How does a small protein grip the exposed edges of β-sheets? Their backbones offer hydrogen bonds, while the side chains between them mix hydrophobic patches with charges. Our target is a YncE family protein from Bacilli, and our binder is a 63-residue minibinder. Every structure here is modelled, and every effect on binding is an estimate that no experiment has tested.

The target: MYSVKGTIGTGKGPHGIRISNDDLAFVANMNADTVSVLDVENMKEIKKIQVGNAPVQTAVTSNGEKLLVSLSETDELAIVDLATEAITKLPVGTTPIQMFIQSDDQFAYVANQGNREKPGNTVSRIDLESNEVSAIIKVGNGAHGVVVEKADKFVYVTNMFDNTVSVIDTATNSEVKVIKVGENPNGVTFKN

The starting binder: MELLDINKFMKEPMKPVEDDDEDLGLEGLYVWNTEPYGDLEVDISDDNSTVLAIYKGRVIVYR

Here is the predicted structure of the unmutated complex.
């Protein structure tokens, strides 16, 4: 059971949020071109990082070294070195939304959603050592939610426009199963 | 001043992902659709000790 601890102020137009292992939260401020770094224990914003136009979602490596930010309007992923705030921007597929970093921090998976008129149907795999796209993985239409299981063997991606989940085998970077689910799935997670 | 009932959200709208193939690692995997809740984003810490939400333009912390 969860109880409200409180609220924290951020930048304009907060959209995506992700908590790190160090009790930090990273909020994409879509209307301010920044990511807010929040101290969850002390319930305050500790800084803002300039990241690029209209950020939508964030992810952070388990070692706390890199922040990934989807820039959905420009079809890019921003990778921020958190020690220096230096930014590398990578082209990915259309309308990148959610992403997930596997447990060993070696790869991240970015869902390229597109829209209903021109659906995206790929996941970009990002090599976090080189800061490069290392694979483009075919999935269903409207790729949105992404999670990686704890052994880093499978990635699960919601296909929001197809009402399915893709199972990706990380050894082959290929979809090995498509599973029917309910309507418009936009989130996926492990839950105990 | 509408309060998000996070405990209800994490129980009712989440649906298990199931398949007969036991080798797909699906145990404990859930999907959901946030559309009925409007402008809602949710994240759950790896140890499930903390839930963060963005709801109606505010960042809310649950523990």

Each design is compared with the template, the best binder so far, which changes only when a design beats it. Edited residues belong to the binder, and the residues they touch belong to the target.

Q: L52, in the third strand, lies against target I17 and I19. Does predicted binding get worse or better with L52I?

A: Most likely neither. Isoleucine keeps both neighbours, so this hydrophobic patch seems to accept either shape.

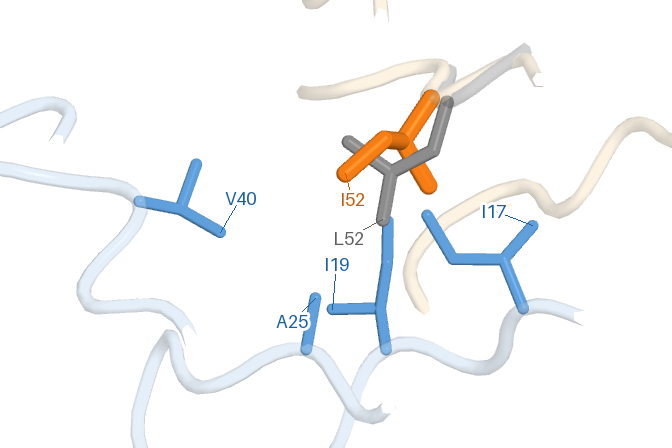
L52I beside target I17 and I19, with the old side chain gray, the new one orange and target residues blue. The close-ups each come from a single predicted structure, whose polar contacts are dashed; the text goes by what most predictions agree on, which may be fewer bonds.

Q: Helix residue I6 touches target Y2, and loop residue D19 pairs with K177 and touches I179. Is I6R+D19E bad news?

A: Yes, predicted binding suffers. E19 keeps the salt bridge, but R6 leaves Y2, and binder N7 loses its hold on M1 and Y2. A loosened helix is plausible, though neither edit is isolated.

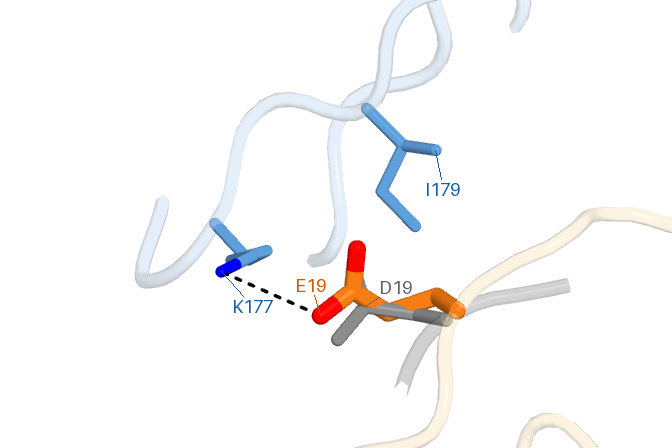
D19E with target K177 and I179.

Q: In the last strand, Y62 covers target Y2, S3 and V4, while R63 forms salt bridges with D23 and E41. Is Y62I+R63N affinity-enhancing, affinity-reducing or neutral?

A: Affinity-reducing, by prediction. I62 misses V4, and N63 keeps a backbone bond to S3 but loses the salt bridges. Either loss could matter.

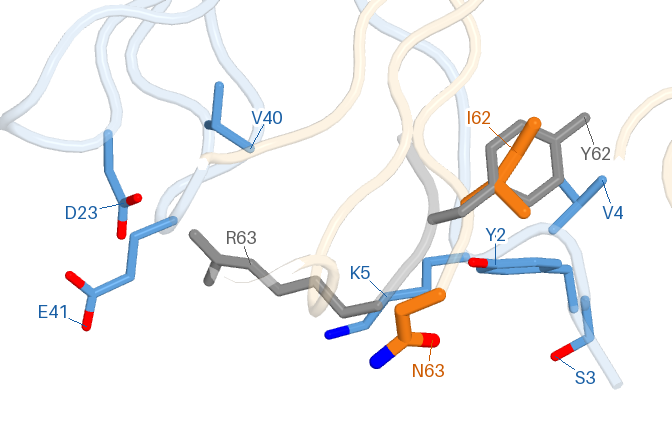
Y62I+R63N near target Y2, V4, D23 and E41.

Q: I6 rests on target Y2, and I60, in the last strand, only grazes V4, G6 and T7. True or false: I6F+I60T binds less well than the template.

A: False; it is expected to bind about as well. F6 keeps a hydrophobic face on Y2, and T60 meets T7, apparently an undemanding spot.

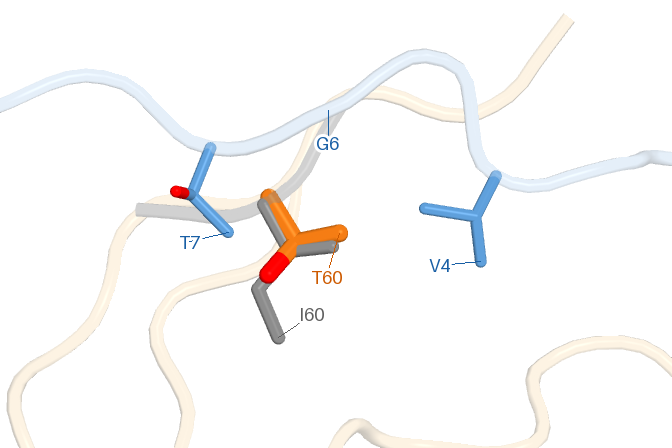
I60T with target V4, G6 and T7.

Q: D43, in the second strand, touches target I17, pairs with R18 and hydrogen-bonds to the I19 backbone. What is the expected outcome of D43E?

A: Probably unchanged binding. The longer acid keeps these interactions and adds contact with I19, suggesting that either reach serves R18.

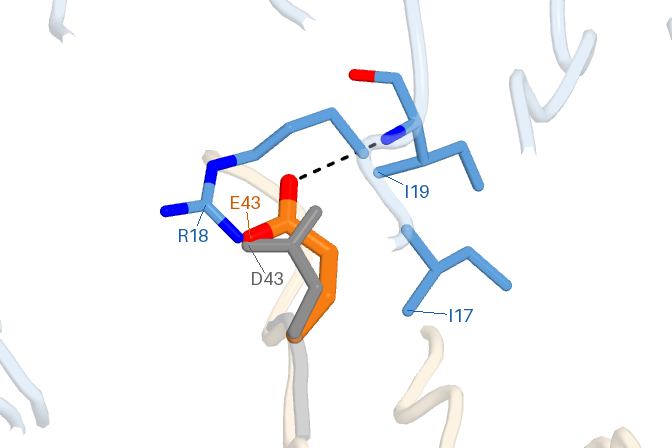
D43E with target I17, R18 and I19.

Q: Helix residue N7 touches target M1 and bonds to the Y2 backbone. V59, in the last strand, bonds backbone to backbone with I8 and sits among T10, I17 and V27. Would N7T+V59D make binding worse or better?

A: Far worse, by prediction, and the binder can no longer be placed reliably. Burying a charge among largely hydrophobic neighbours is a likely cause, but N7T may contribute.

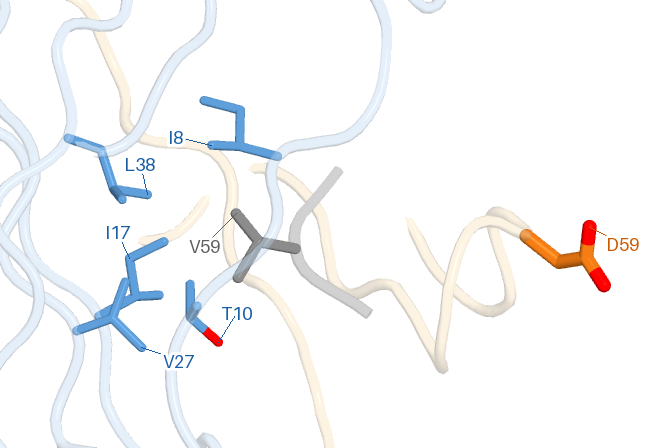
V59D laid onto the earlier design's pose, near target I8, T10, I17 and V27.

Q: W32, in the first strand, bonds through its backbone to target N186 and G187 and lies over G187, V188 and T189. Does predicted binding get worse or better with W32Y?

A: Better, most likely, and this becomes the template. Tyrosine keeps the same contacts, while elsewhere binder M14 reaches target T189 and binder N48 bonds to N192. Perhaps the smaller ring lets its surroundings settle closer.

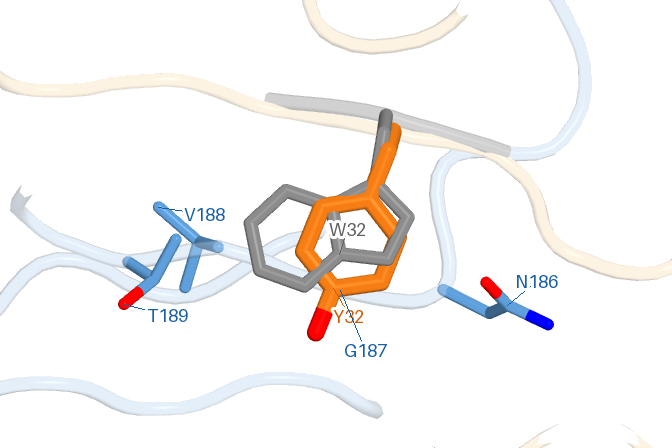
W32Y with target N186, G187, V188 and T189.

Q: On this template, D43 still pairs with target R18 beside I17 and I19. Is D43E bad news here?

A: No, the prediction is neutral. The salt bridge survives, and binder E41 now pairs with R18 too, without evident benefit.

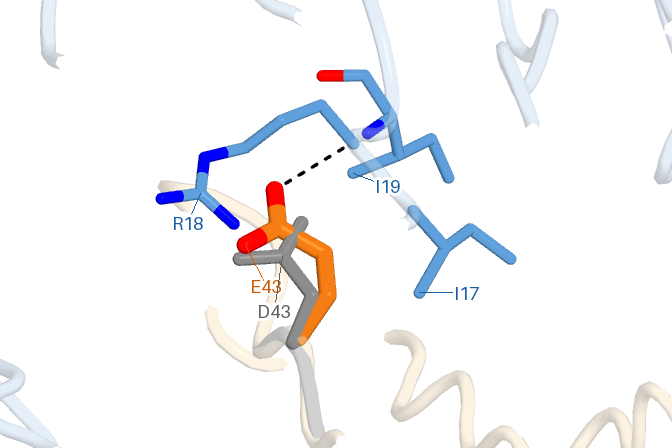
D43E beside target I17, R18 and I19.

Q: Loop residue G25 bonds through its backbone to target Y156. Binder E41, in the second strand, touches H15 and hydrogen-bonds to Q98. How would you classify G25M+E41Q?

A: Neutral in predicted affinity. M25 adds contact with E149 and F154, while Q41 keeps H15 but loses Q98. The changes may cancel, or both may matter little.

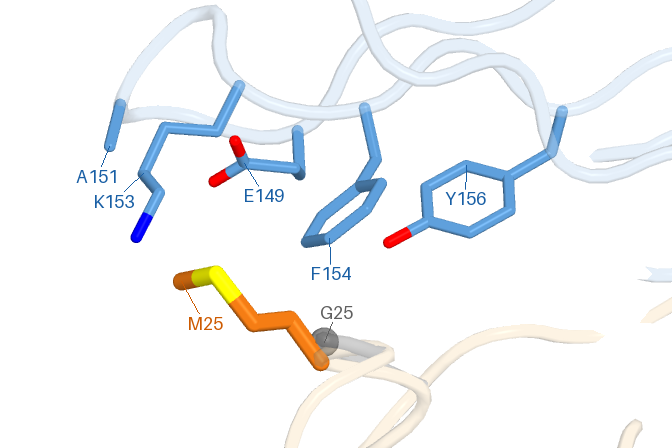
G25M near target E149, F154 and Y156.

Q: Loop residue S49 skims target Y2, and I54, in the third strand, covers P14, H15, G16 and I17. True or false: S49N+I54V binds less well than the template.

A: False; predicted binding holds about level. N49 stays peripheral. The shorter V54 gives up G16, which binder E41 takes over while bonding to H15, possibly an even trade.

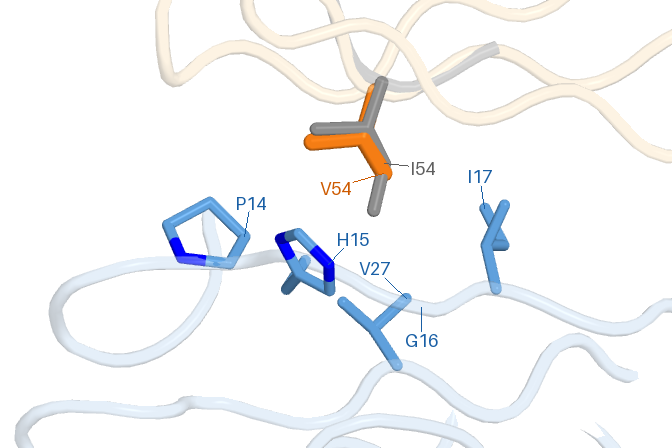
I54V with target P14, H15, G16 and I17.

Q: N7 touches target M1 and bonds to the Y2 backbone, and V51, in the third strand, also touches Y2. What should we expect from N7M+V51L?

A: Probably diminished binding. L51 keeps Y2, but M7 makes no lasting contact, and binder N33 and E35 lose hydrogen bonds elsewhere. Methionine cannot replace the amide's hydrogen bond, which may explain part of the drop.

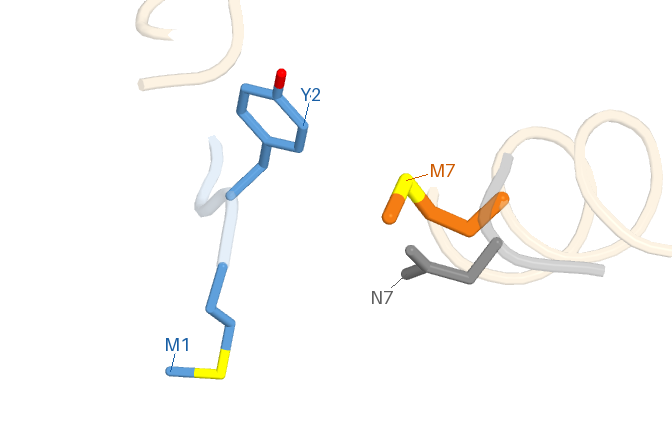
N7M with target M1 and Y2.

Q: In the last strand, R58 brushes target T7, and Y62 covers Y2, S3 and V4. Would R58H+Y62E make binding worse or better?

A: Worse, the model suggests. H58 has no steady partner, and E62 loses Y2. An acid is plausibly a poor substitute for a ring here, though the edits are not separated.

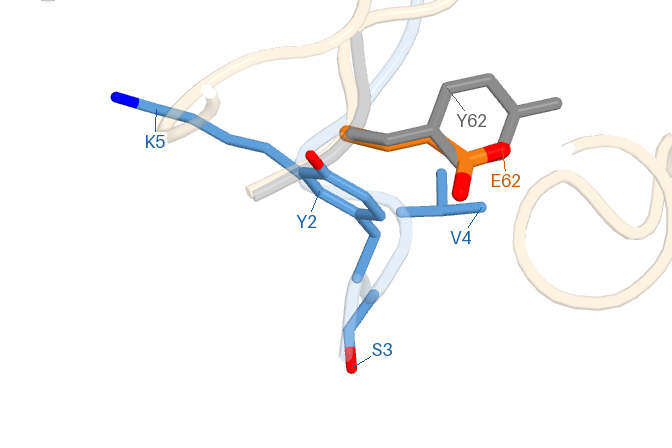
Y62E with target Y2, S3 and V4.

Q: Loop residue S45 touches target I19, and Y62 spans Y2 to V4. Does predicted binding get worse or better with S45F+Y62L?

A: Much worse, most likely. F45 still meets I19, L62 loses S3, and binder N7 loosens from M1 and Y2. These shifts hardly explain so large a fall. Every design replacing Y62 has fared worse, but always with a second edit.

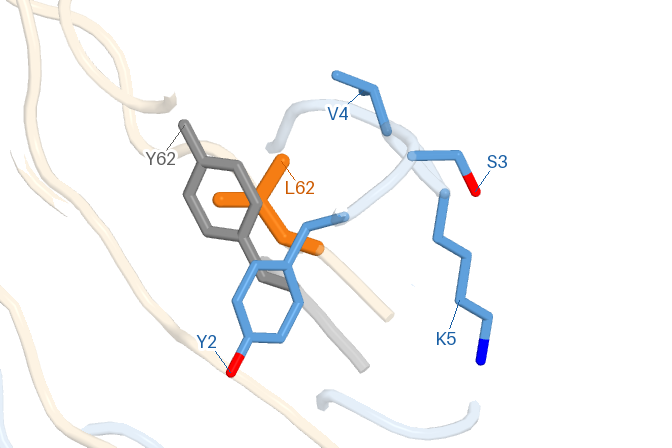
Y62L with target Y2, S3 and V4.

Q: N7 holds target M1 and Y2. Y30, in the first strand, bonds to the T189 backbone and leans on K191. Is N7H+Y30A bad news?

A: Yes, binding is predicted to weaken. H7 preserves the old contacts, whereas A30 keeps the backbone bond but loses K191, and binder M14 shifts off T189 and K191. The missing ring is the likelier cause.

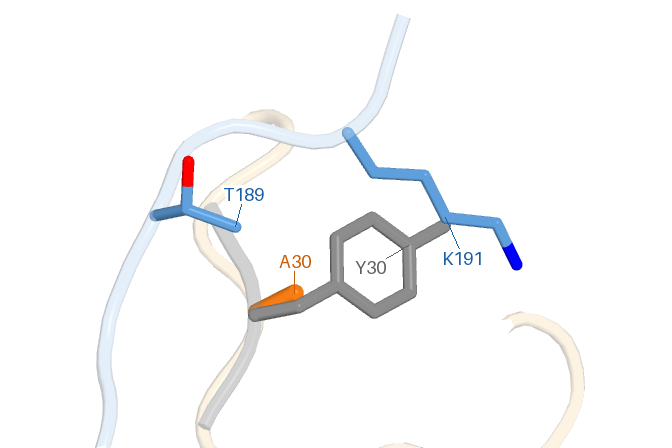
Y30A with target T189 and K191.

Q: V42, in the second strand, has no regular target partner, and I54 covers P14 through I17. Is V42I+I54V affinity-enhancing, affinity-reducing or neutral?

A: Affinity-enhancing, by prediction, and both edits enter the template. I42 just reaches I17, and V54 again yields G16 to binder E41. Since I54V was neutral alongside S49N, I42 or the pairing may be responsible, perhaps through a better fit within the binder.

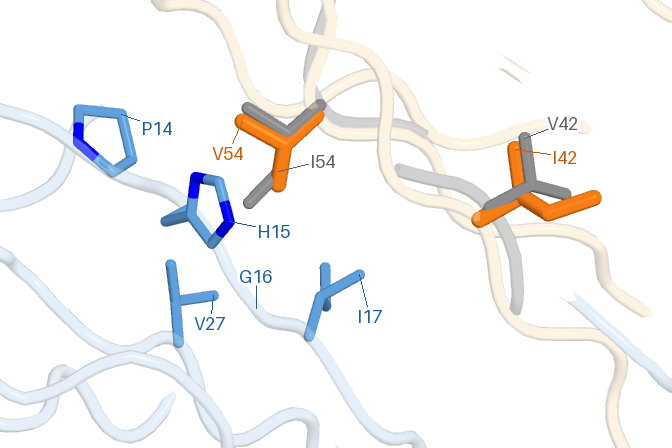
V42I+I54V near target P14, H15, G16 and I17.

Q: G25 offers only its backbone to target Y156, and D43 pairs with R18. True or false: G25L+D43E binds less well than the template.

A: False; it should bind about as well. L25 gains E149 and F154, and E43 keeps its salt bridge. Binder D19 and S45 lose some contact with K177 and I19, respectively, possibly offsetting any gain.

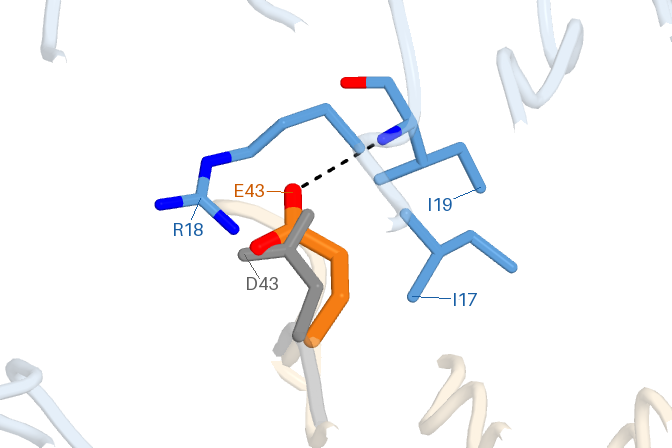
D43E next to target I17, R18 and I19.

Q: Helix residue P13 makes no steady target contact, and G25 bonds to Y156. What is the expected outcome of P13D+G25L?

A: Probably improved binding, so both edits are carried forward. L25 again meets E149 and F154, while D13 stays off the target. Leucine brought no gain alongside D43E, so the contacts do not settle the credit. Removing proline may change how the helix ends.

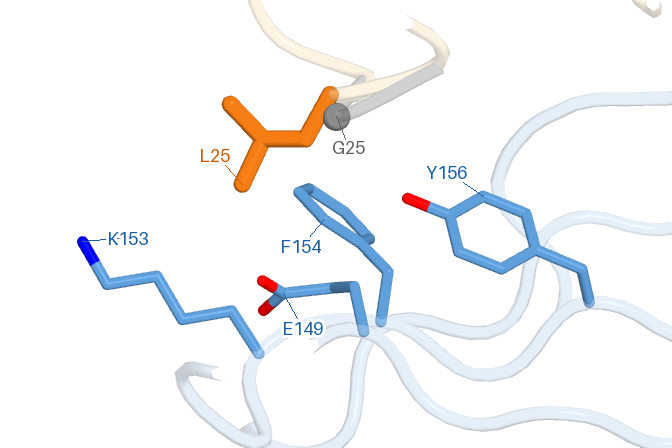
G25L with target E149, F154 and Y156.

That design is the best overall. It carries P13D+G25L+W32Y+V42I+I54V and is predicted to bind far better than the start, with a confidently modelled interface.

The final binder: MELLDINKFMKEDMKPVEDDDEDLLLEGLYVYNTEPYGDLEIDISDDNSTVLAVYKGRVIVYR

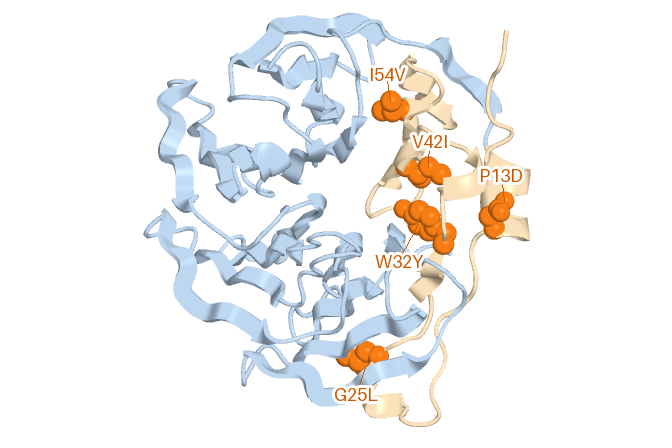
The final complex, with the target pale blue, the binder pale orange and side chains that differ from the start as orange spheres.

What, then, does this target want? The predictions favor backbone pairing along both edges: binder positions 28 to 32 with target N186 to K191, and 59 to 63 with target S3 to I8. Along these strands they favor tyrosine over tryptophan at 32, and keeping Y30 against K191, Y62 across Y2 to V4, and R63 near the target's acids.

Between the edges, the models favor hydrophobic side chains at binder 52, 54 and 59 around target I17, with I42 nearby. Either acid serves at 43, facing R18. Binder D19 pairs with K177, and leucine at 25 fits against F154, though its own benefit is unproven.

The predictions argue against a charge at 59, arginine at 6, losing the hydrogen bond from 7, and removing the rings at 30 or 62. Each of those warnings comes from paired edits and remains an inference.